Q: The target is the transcriptional regulator MraZ from a Planctomycetota bacterium.

Target sequence: MVFTGESFHSLDTKHRVFVPKRFQNVLGSAADGPPKLVLTRGFENSLFLFSISGFSAVLRRLKTQPFGGPRMRNMQRRFFSNVHETQLDASGRVVLPEKLRRYAEIQKEVVMVGVADRAEIWDRARWERFDEEGADEYDELDVVLTGDAYVEEPQSDETSLT

Starting binder: SSREEEIRAKAADQINKSLDAIMDYLDENPELADEFFDKIEELSNAVGRRSTSLETILSIAEIMLKQAEKIGVPELISLIKELIEEIKKAMQ

Predicted complex (target, then binder):
Amino acid sequence: MVFTGESFHSLDTKHRVFVPKRFQNVLGSAADGPPKLVLTRGFENSLFLFSISGFSAVLRRLKTQPFGGPRMRNMQRRFFSNVHETQLDASGRVVLPEKLRRYAEIQKEVVMVGVADRAEIWDRARWERFDEEGADEYDELDVVLTGDAYVEEPQSDETSLT
Amino acid sequence: SSREEEIRAKAADQINKSLDAIMDYLDENPELADEFFDKIEELSNAVGRRSTSLETILSIAEIMLKQAEKIGVPELISLIKELIEEIKKAMQ
């Protein structure tokens, strides 16, 4: 299963937000408690939400080393200081840590968006601007999803997803 | 319009406060949470979408009320009735 779809929710006074059931299904069941997940800083002022196994895959791709040079250590500090392992409460909500909320500029309303191997959490207004600004870009997937068979628009092999 | 958007946003804030109280109750009563999770999620999402009408939100809340009445949970019934009153107030 992968994270898909879009869901609109609001933070409560304890800074908790609903995680949709279809996202909870991707997180899986924990034998000894509520579903666990990982929140991280994302890009474009968004947050990432991973399953435990999904985050483990991210760590493997980073190939982190314990005593890298100064540049590697700085990157590690920036990345890992923004990683938060947590769990859902009984009502299916997760607390968004203050540091992450400040980065994402989240006021009250959020959108949760599935992006296959992760979910993303966006401030609602920011997401709406992003979505509106890119509204015409969806048809560009035609080249990616169908390969080179469709040449009615500019064709680019470098835009193929493999 | 800008006025309609402002009214809808203020309504959403008040409705979400009532919904938060329901979710807080379910956190303290986890055996009930599974019974209401789908309706809570549906409500939270519907309130968050600006295009969802208050009438649609009311219909979801009324279904949740019937579920609570069938089970016979007085505290939850009271909280859901408060939610419904907030929705109806916003519809005036």
């Amino acid at each position: 299963m992968v994270f898909t779809g879009e869901s609109f929710h609001s933070l409560d006074t304890k800074h908790r937000v609903f995680v949709p059931k279809r996202f909870q299904n991707v997180l899986g069941s924990a034998a000894d408690g509520p579903p666990k997940l990982v929140l991280t800083r994302g890009f474009e002022n968004s947050l990432f939400l991973f399953s435990i196994s999904g985050f483990s895959a991210v760590l493997r791709r980073l190939k982190t080393q314990p005593f890298g040079g100064p540049r590697m250590r700085n990157m590690q500090r920036r990345f890992f200081s923004n990683v938060h392992e947590t769990q859902l409460d009984a009502s299916g909500r997760v607390v968004l840590p203050e540091k992450l909320r400040r980065y994402a500029e989240i006021q009250k309303e959020v959108v949760m968006v599935g992006v296959a191997d992760r979910a993303e959490i966006w401030d609602r207004a920011r997401w709406e601007r992003f979505d509106e600004e890119g509204a015409d870009e969806y048809d560009e997937l035609d080249v990616v999803l169908t390969g080179d068979a469709y040449v009615e628009e500019p064709q680019s092999d470098e835009t193929s997803l493999t | 319009s800008s006025r309609e958007e402002e009214i809808r946003a203020k309504a959403a804030d008040q409705i979400n406060k009532s919904l938060d109280a329901i979710m807080d109750y379910l956190d303290e009563n986890p055996e009930l949470a599974d019974e209401f999770f789908d309706k809570i999620e549906e409500l939270s999402n519907a309130v968050g979408r600006r295009s969802t009408s208050l009438e649609t939100i009311l219909s979801i809340a009324e279904i949740m009320l019937k579920q609570a009445e069938k089970i016979g949970v007085p505290e939850l019934i009271s909280l859901i009735k408060e939610l419904i009153e907030e929705i109806k107030k916003a519809m005036q």

A: All structures and binding outcomes here are computed predictions, and none has been measured.

Q: Is complex formation favoured or disfavoured by changing the binder's glutamate 41 to alanine?

A: Disfavoured, in the prediction. Glu41, in the second helix, rests against the target's Pro20 and Lys21 and hydrogen-bonds to the Lys21 backbone. Alanine touches Phe18 instead and has no side-chain group for that bond, which probably explains the setback.

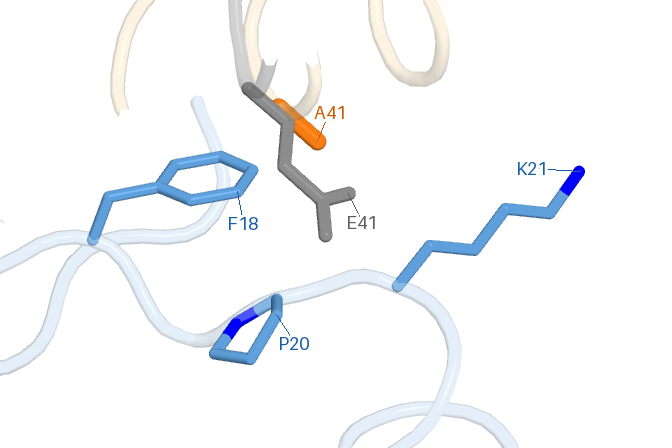
Glutamate 41 to alanine near the target's Phe18, Pro20 and Lys21, with the old side chain gray, the new one orange and target residues blue. Dashes in these pictures mark polar contacts in a single prediction; the description keeps to bonds found in a majority of the models.

Q: Can methionine 23 to arginine be regarded as beneficial for engaging the target?

A: No, it is predicted to be highly detrimental. Met23, in the first helix, lies against the target's Ser91 and Arg93. With arginine, no reliable bound arrangement emerges. A positive charge beside Arg93 is a plausible cause, though there are no contacts to confirm it.

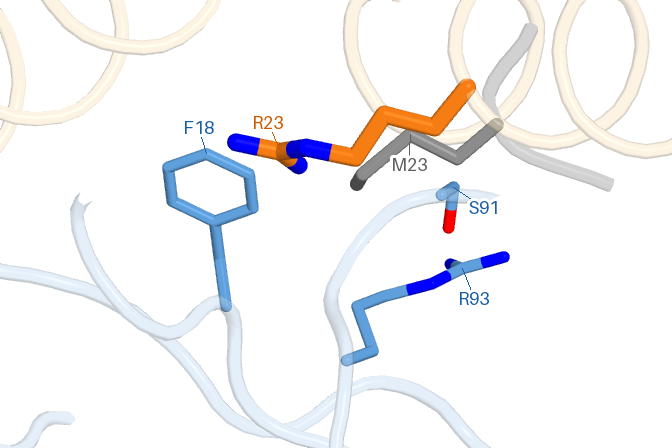
Methionine 23 to arginine, with the target's Phe18, Ser91 and Arg93.

Q: Is binding better after proline 30 to tryptophan together with arginine 50 to tyrosine, or not?

A: Not. It's predicted to be worse. Either residue at binder position 30 only grazes the target's Ala90. In the loop after the second helix, Tyr50 trades a salt bridge with the target's Glu109 for a hydrogen bond and packing. The lost charge pair may matter, but this mutant cannot separate the two replacements.

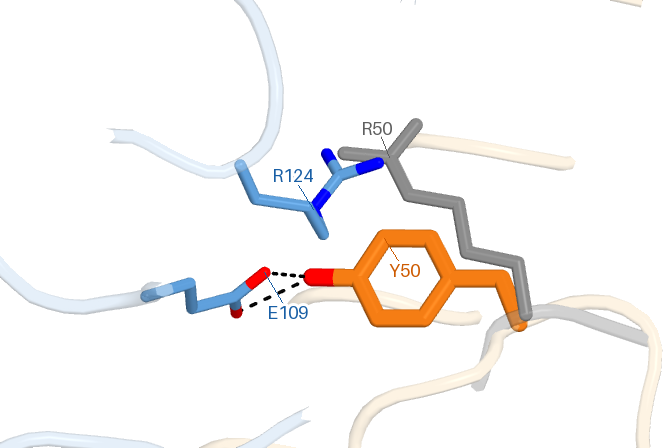
Arginine 50 to tyrosine, with the target's Glu109 and Arg124.

Q: Comment on whether methionine 23 to histidine favours or disfavours binding.

A: It strongly disfavours predicted binding. Methionine's contacts with the target's Ser91 and Arg93 again give way to an uncertain placement of the binder. A rigid ring may fit poorly where a flexible chain lay.

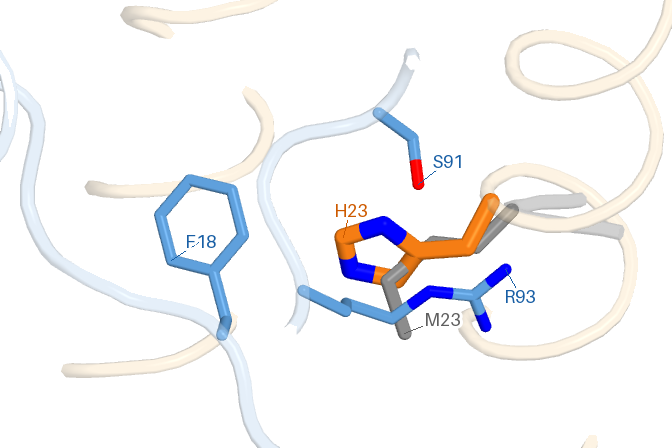
Methionine 23 to histidine, with the target's Phe18, Ser91 and Arg93.

Q: Is complex formation favoured or disfavoured by asparagine 45 to methionine?

A: Neither; predicted formation is essentially unaffected. The binder's Asn45 hydrogen-bonds to the backbone of the target's Phe8, whereas methionine just brushes Ser7, His9 and Pro20. That bond seems dispensable, and the starting binder remains the best design so far.

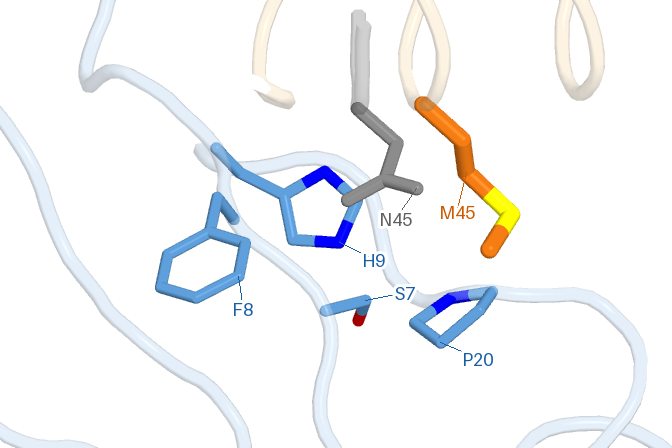
Asparagine 45 to methionine, with the target's Ser7, Phe8, His9 and Pro20.

Q: Can aspartate 24 to glutamate, paired with arginine 49 to tyrosine, be regarded as beneficial?

A: No, the pair is predicted to be detrimental. The binder's Asp24 forms salt bridges with the target's Arg16 and Arg93, while the longer glutamate makes neither and scarcely reaches Thr13. In the binder's loop, Tyr49 keeps contact with the target's Phe8 but loses arginine's salt bridge and backbone hydrogen bond to Glu6. Either replacement could be responsible.

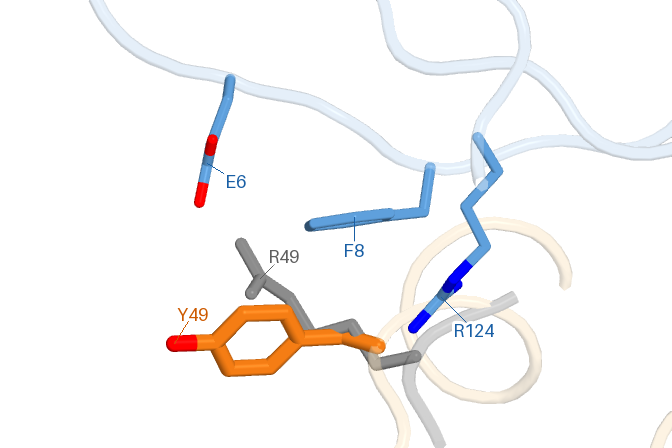
Arginine 49 to tyrosine, with the target's Glu6, Phe8 and Arg124.

Q: Is binding better after proline 30 to alanine, or not?

A: Not better; about unchanged in the model. Both residues make only glancing contact with the target's Ala90, so proline seems to contribute little to the interface.

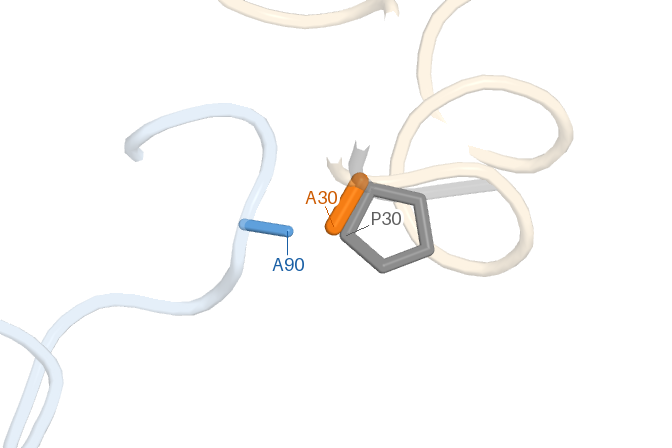
Proline 30 to alanine, with the target's Ala90.

Q: Comment on whether leucine 26 to valine plus glutamate 41 to phenylalanine favours or disfavours binding.

A: The pair is predicted to disfavour it strongly. Binder position 26 stays at the fringe, near the target's Ala90. Phe41 spreads across the target's Ser7, His9, Phe18 and Pro20 but gives up the hydrogen bond to the Lys21 backbone. That loss echoes the alanine mutant, although valine, which suits helices less than leucine does, may share the blame.

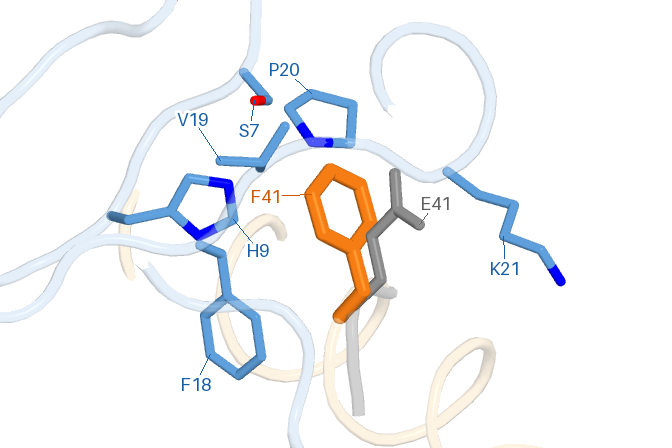
Glutamate 41 to phenylalanine, with the target's Ser7, His9, Phe18, Pro20 and Lys21.

Q: Is complex formation favoured or disfavoured by glycine 48 to methionine?

A: Favoured, according to the prediction. Gly48, at the end of the second helix, offers only a backbone hydrogen bond to the target's Arg124. Methionine keeps it and settles against Phe8, His9, Ser10 and Glu109. Covering this surface apparently outweighs the hydrogen bonds lost by the binder's Ser44 and Asn45. This becomes the best design so far, and Met48 is carried forward.

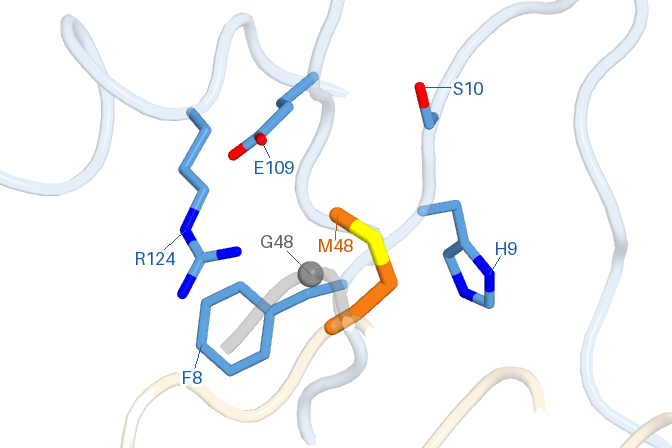
Glycine 48 to methionine, with the target's Phe8, His9, Ser10, Glu109 and Arg124.

Q: Can aspartate 24 to glutamate, combined with arginine 50 to glutamate, be regarded as beneficial?

A: No, it is expected to be severely detrimental. Beforehand, the binder's Asp24 pairs with the target's Arg16 and Arg93, and its Arg50 with Glu109 and Glu128. The mutant has no dependable modelled complex. Reversing the charge at 50 could turn attraction into repulsion, but lengthening residue 24 may also hurt.

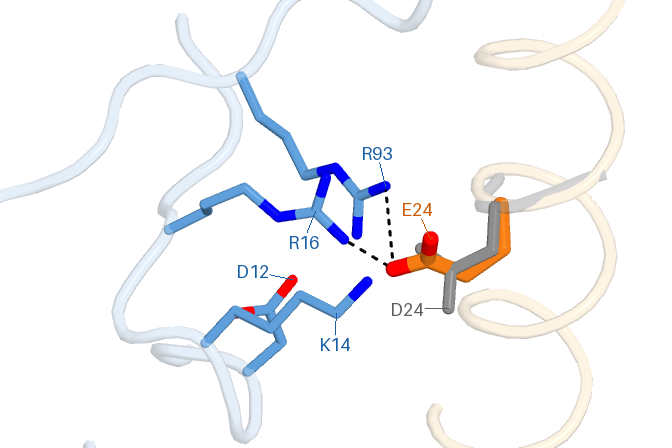
Aspartate 24 to glutamate, with the target's Asp12, Lys14, Arg16 and Arg93.

Q: Is binding better after aspartate 20 to asparagine and alanine 33 to valine, or not?

A: Better, yes, as modelled. The binder's Asp20 forms a salt bridge with the target's Arg93 but sits near the like-charged Asp12. Neutral asparagine lies against Asp12 and holds Arg93 through a hydrogen bond. Meanwhile, Val33 packs against the target's Ala90, which alanine hardly reaches. Reduced repulsion, closer packing or both could explain the gain. Both replacements join the best design so far.

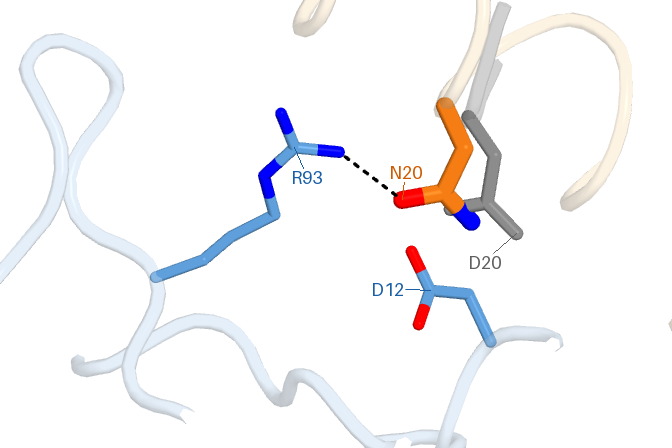
Aspartate 20 to asparagine, with the target's Asp12 and Arg93.

Q: Comment on whether phenylalanine 37 to aspartate favours or disfavours binding.

A: It does neither appreciably, in the prediction. The binder's Phe37 leans on the target's Phe18, Lys21 and Gln24. Aspartate exchanges that packing for a salt bridge with Lys21, which may roughly compensate. Phe37 stays.

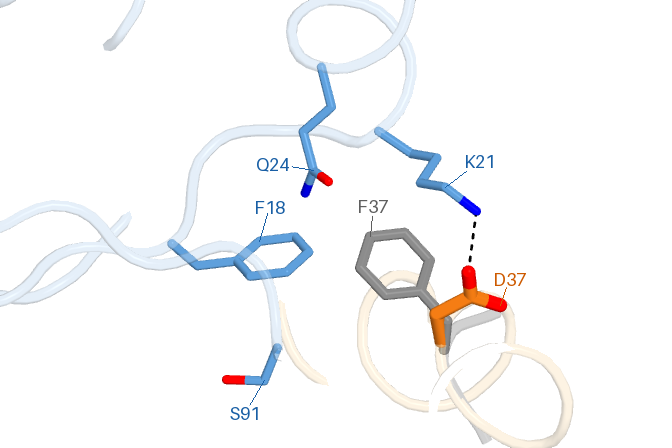
Phenylalanine 37 to aspartate, with the target's Phe18, Lys21, Gln24 and Ser91.

Q: Is complex formation favoured or disfavoured by methionine 23 to glutamine?

A: Neither; computed formation is about the same. Glutamine preserves the packing against the target's Ser91 and Arg93, though the binder's Asn20 loses its bond to Arg93. Set beside arginine and histidine, which come from an earlier design, this suggests a preference for a flexible, uncharged chain. Met23 stays.

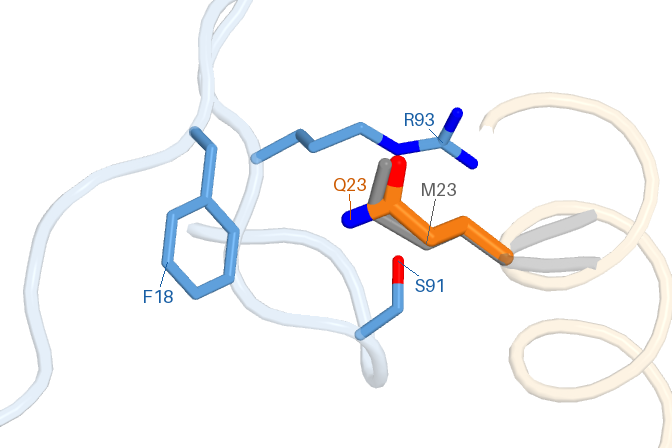
Methionine 23 to glutamine, with the target's Phe18, Ser91 and Arg93.

Q: Can aspartate 27 to glutamate be regarded as beneficial?

A: No, it is predicted to be very detrimental. Asp27, in the first helix, hydrogen-bonds to the target's Ser91 side chain and to the backbone of Ala90 and Ser91. Glutamate keeps the salt bridge with Arg93 and adds one with Arg16, yet loses those hydrogen bonds. The extra methylene probably pushes the carboxylate out of position for this loop.

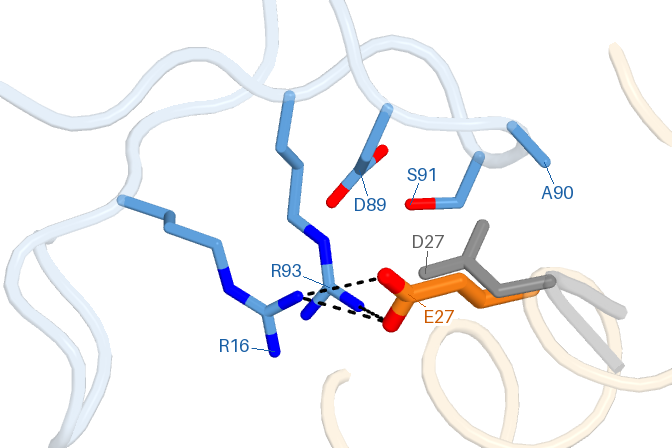
Aspartate 27 to glutamate, with the target's Arg16, Asp89, Ala90, Ser91 and Arg93.

Q: Is binding better after glutamate 41 to aspartate, or not?

A: Better, yes, by prediction. Aspartate gives up contact with the target's Pro20 but retains Phe18, Lys21 and the hydrogen bond to the Lys21 backbone that alanine and phenylalanine lack. The shorter chain may let the binder seat better: its Asp13 regains a salt bridge with the target's Lys108, Ser44 meets Phe18, and Arg49 bonds to the Glu6 backbone. Asp41 is kept.

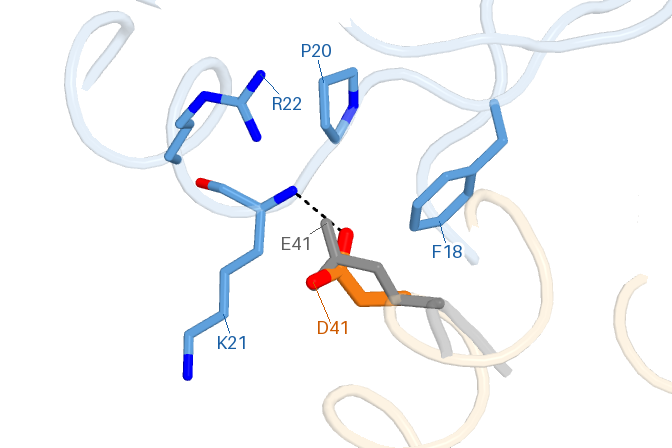
Glutamate 41 to aspartate, with the target's Phe18, Pro20, Lys21 and Arg22.

Q: Which design is best overall?

A: This last mutant, which carries Asn20, Val33, Asp41 and Met48. It is predicted to bind far better than the starting binder, with a confidently modelled interface.

Final sequence: SSREEEIRAKAADQINKSLNAIMDYLDENPELVDEFFDKIDELSNAVMRRSTSLETILSIAEIMLKQAEKIGVPELISLIKELIEEIKKAMQ

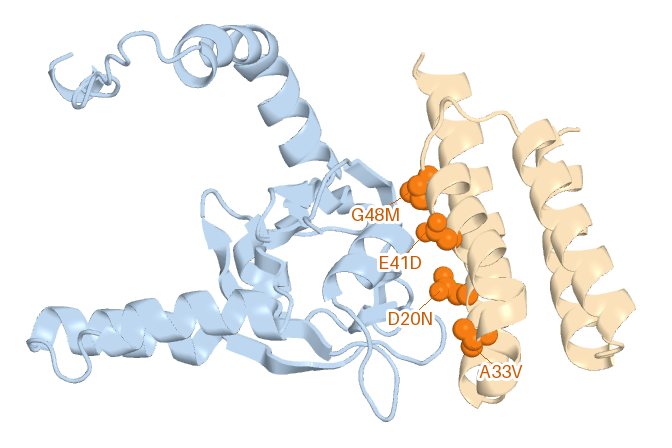
The final complex, with the target pale blue, the binder pale orange and side chains that differ from the start as orange spheres.

Q: What does this target want from a binder?

A: On the binder's first helix, the predictions favour aspartate at 27, bonded to the target's Ala90–Ser91 loop, and a flexible, uncharged chain at 23. Aspartate at 24 pairs with the target's Arg16 and Arg93. Neutral asparagine at 20 is favoured together with valine at 33, though their separate contributions are unknown.

On the second helix, they favour a short carboxylate at 41 for the target's Lys21 backbone and methionine at 48 to cover the strand from Phe8 to Ser10. The loop arginines at 49 and 50 face the target's Glu6 and Glu109 and seem worth keeping, although neither is replaced alone. Binder positions 30, 37 and 45 each tolerate a quite different side chain.

The predictions argue against arginine or histidine at 23, glutamate at 27 and losing the hydrogen bond at 41. Less certainly, they also disfavour lengthening residue 24 or reversing the charge at 50.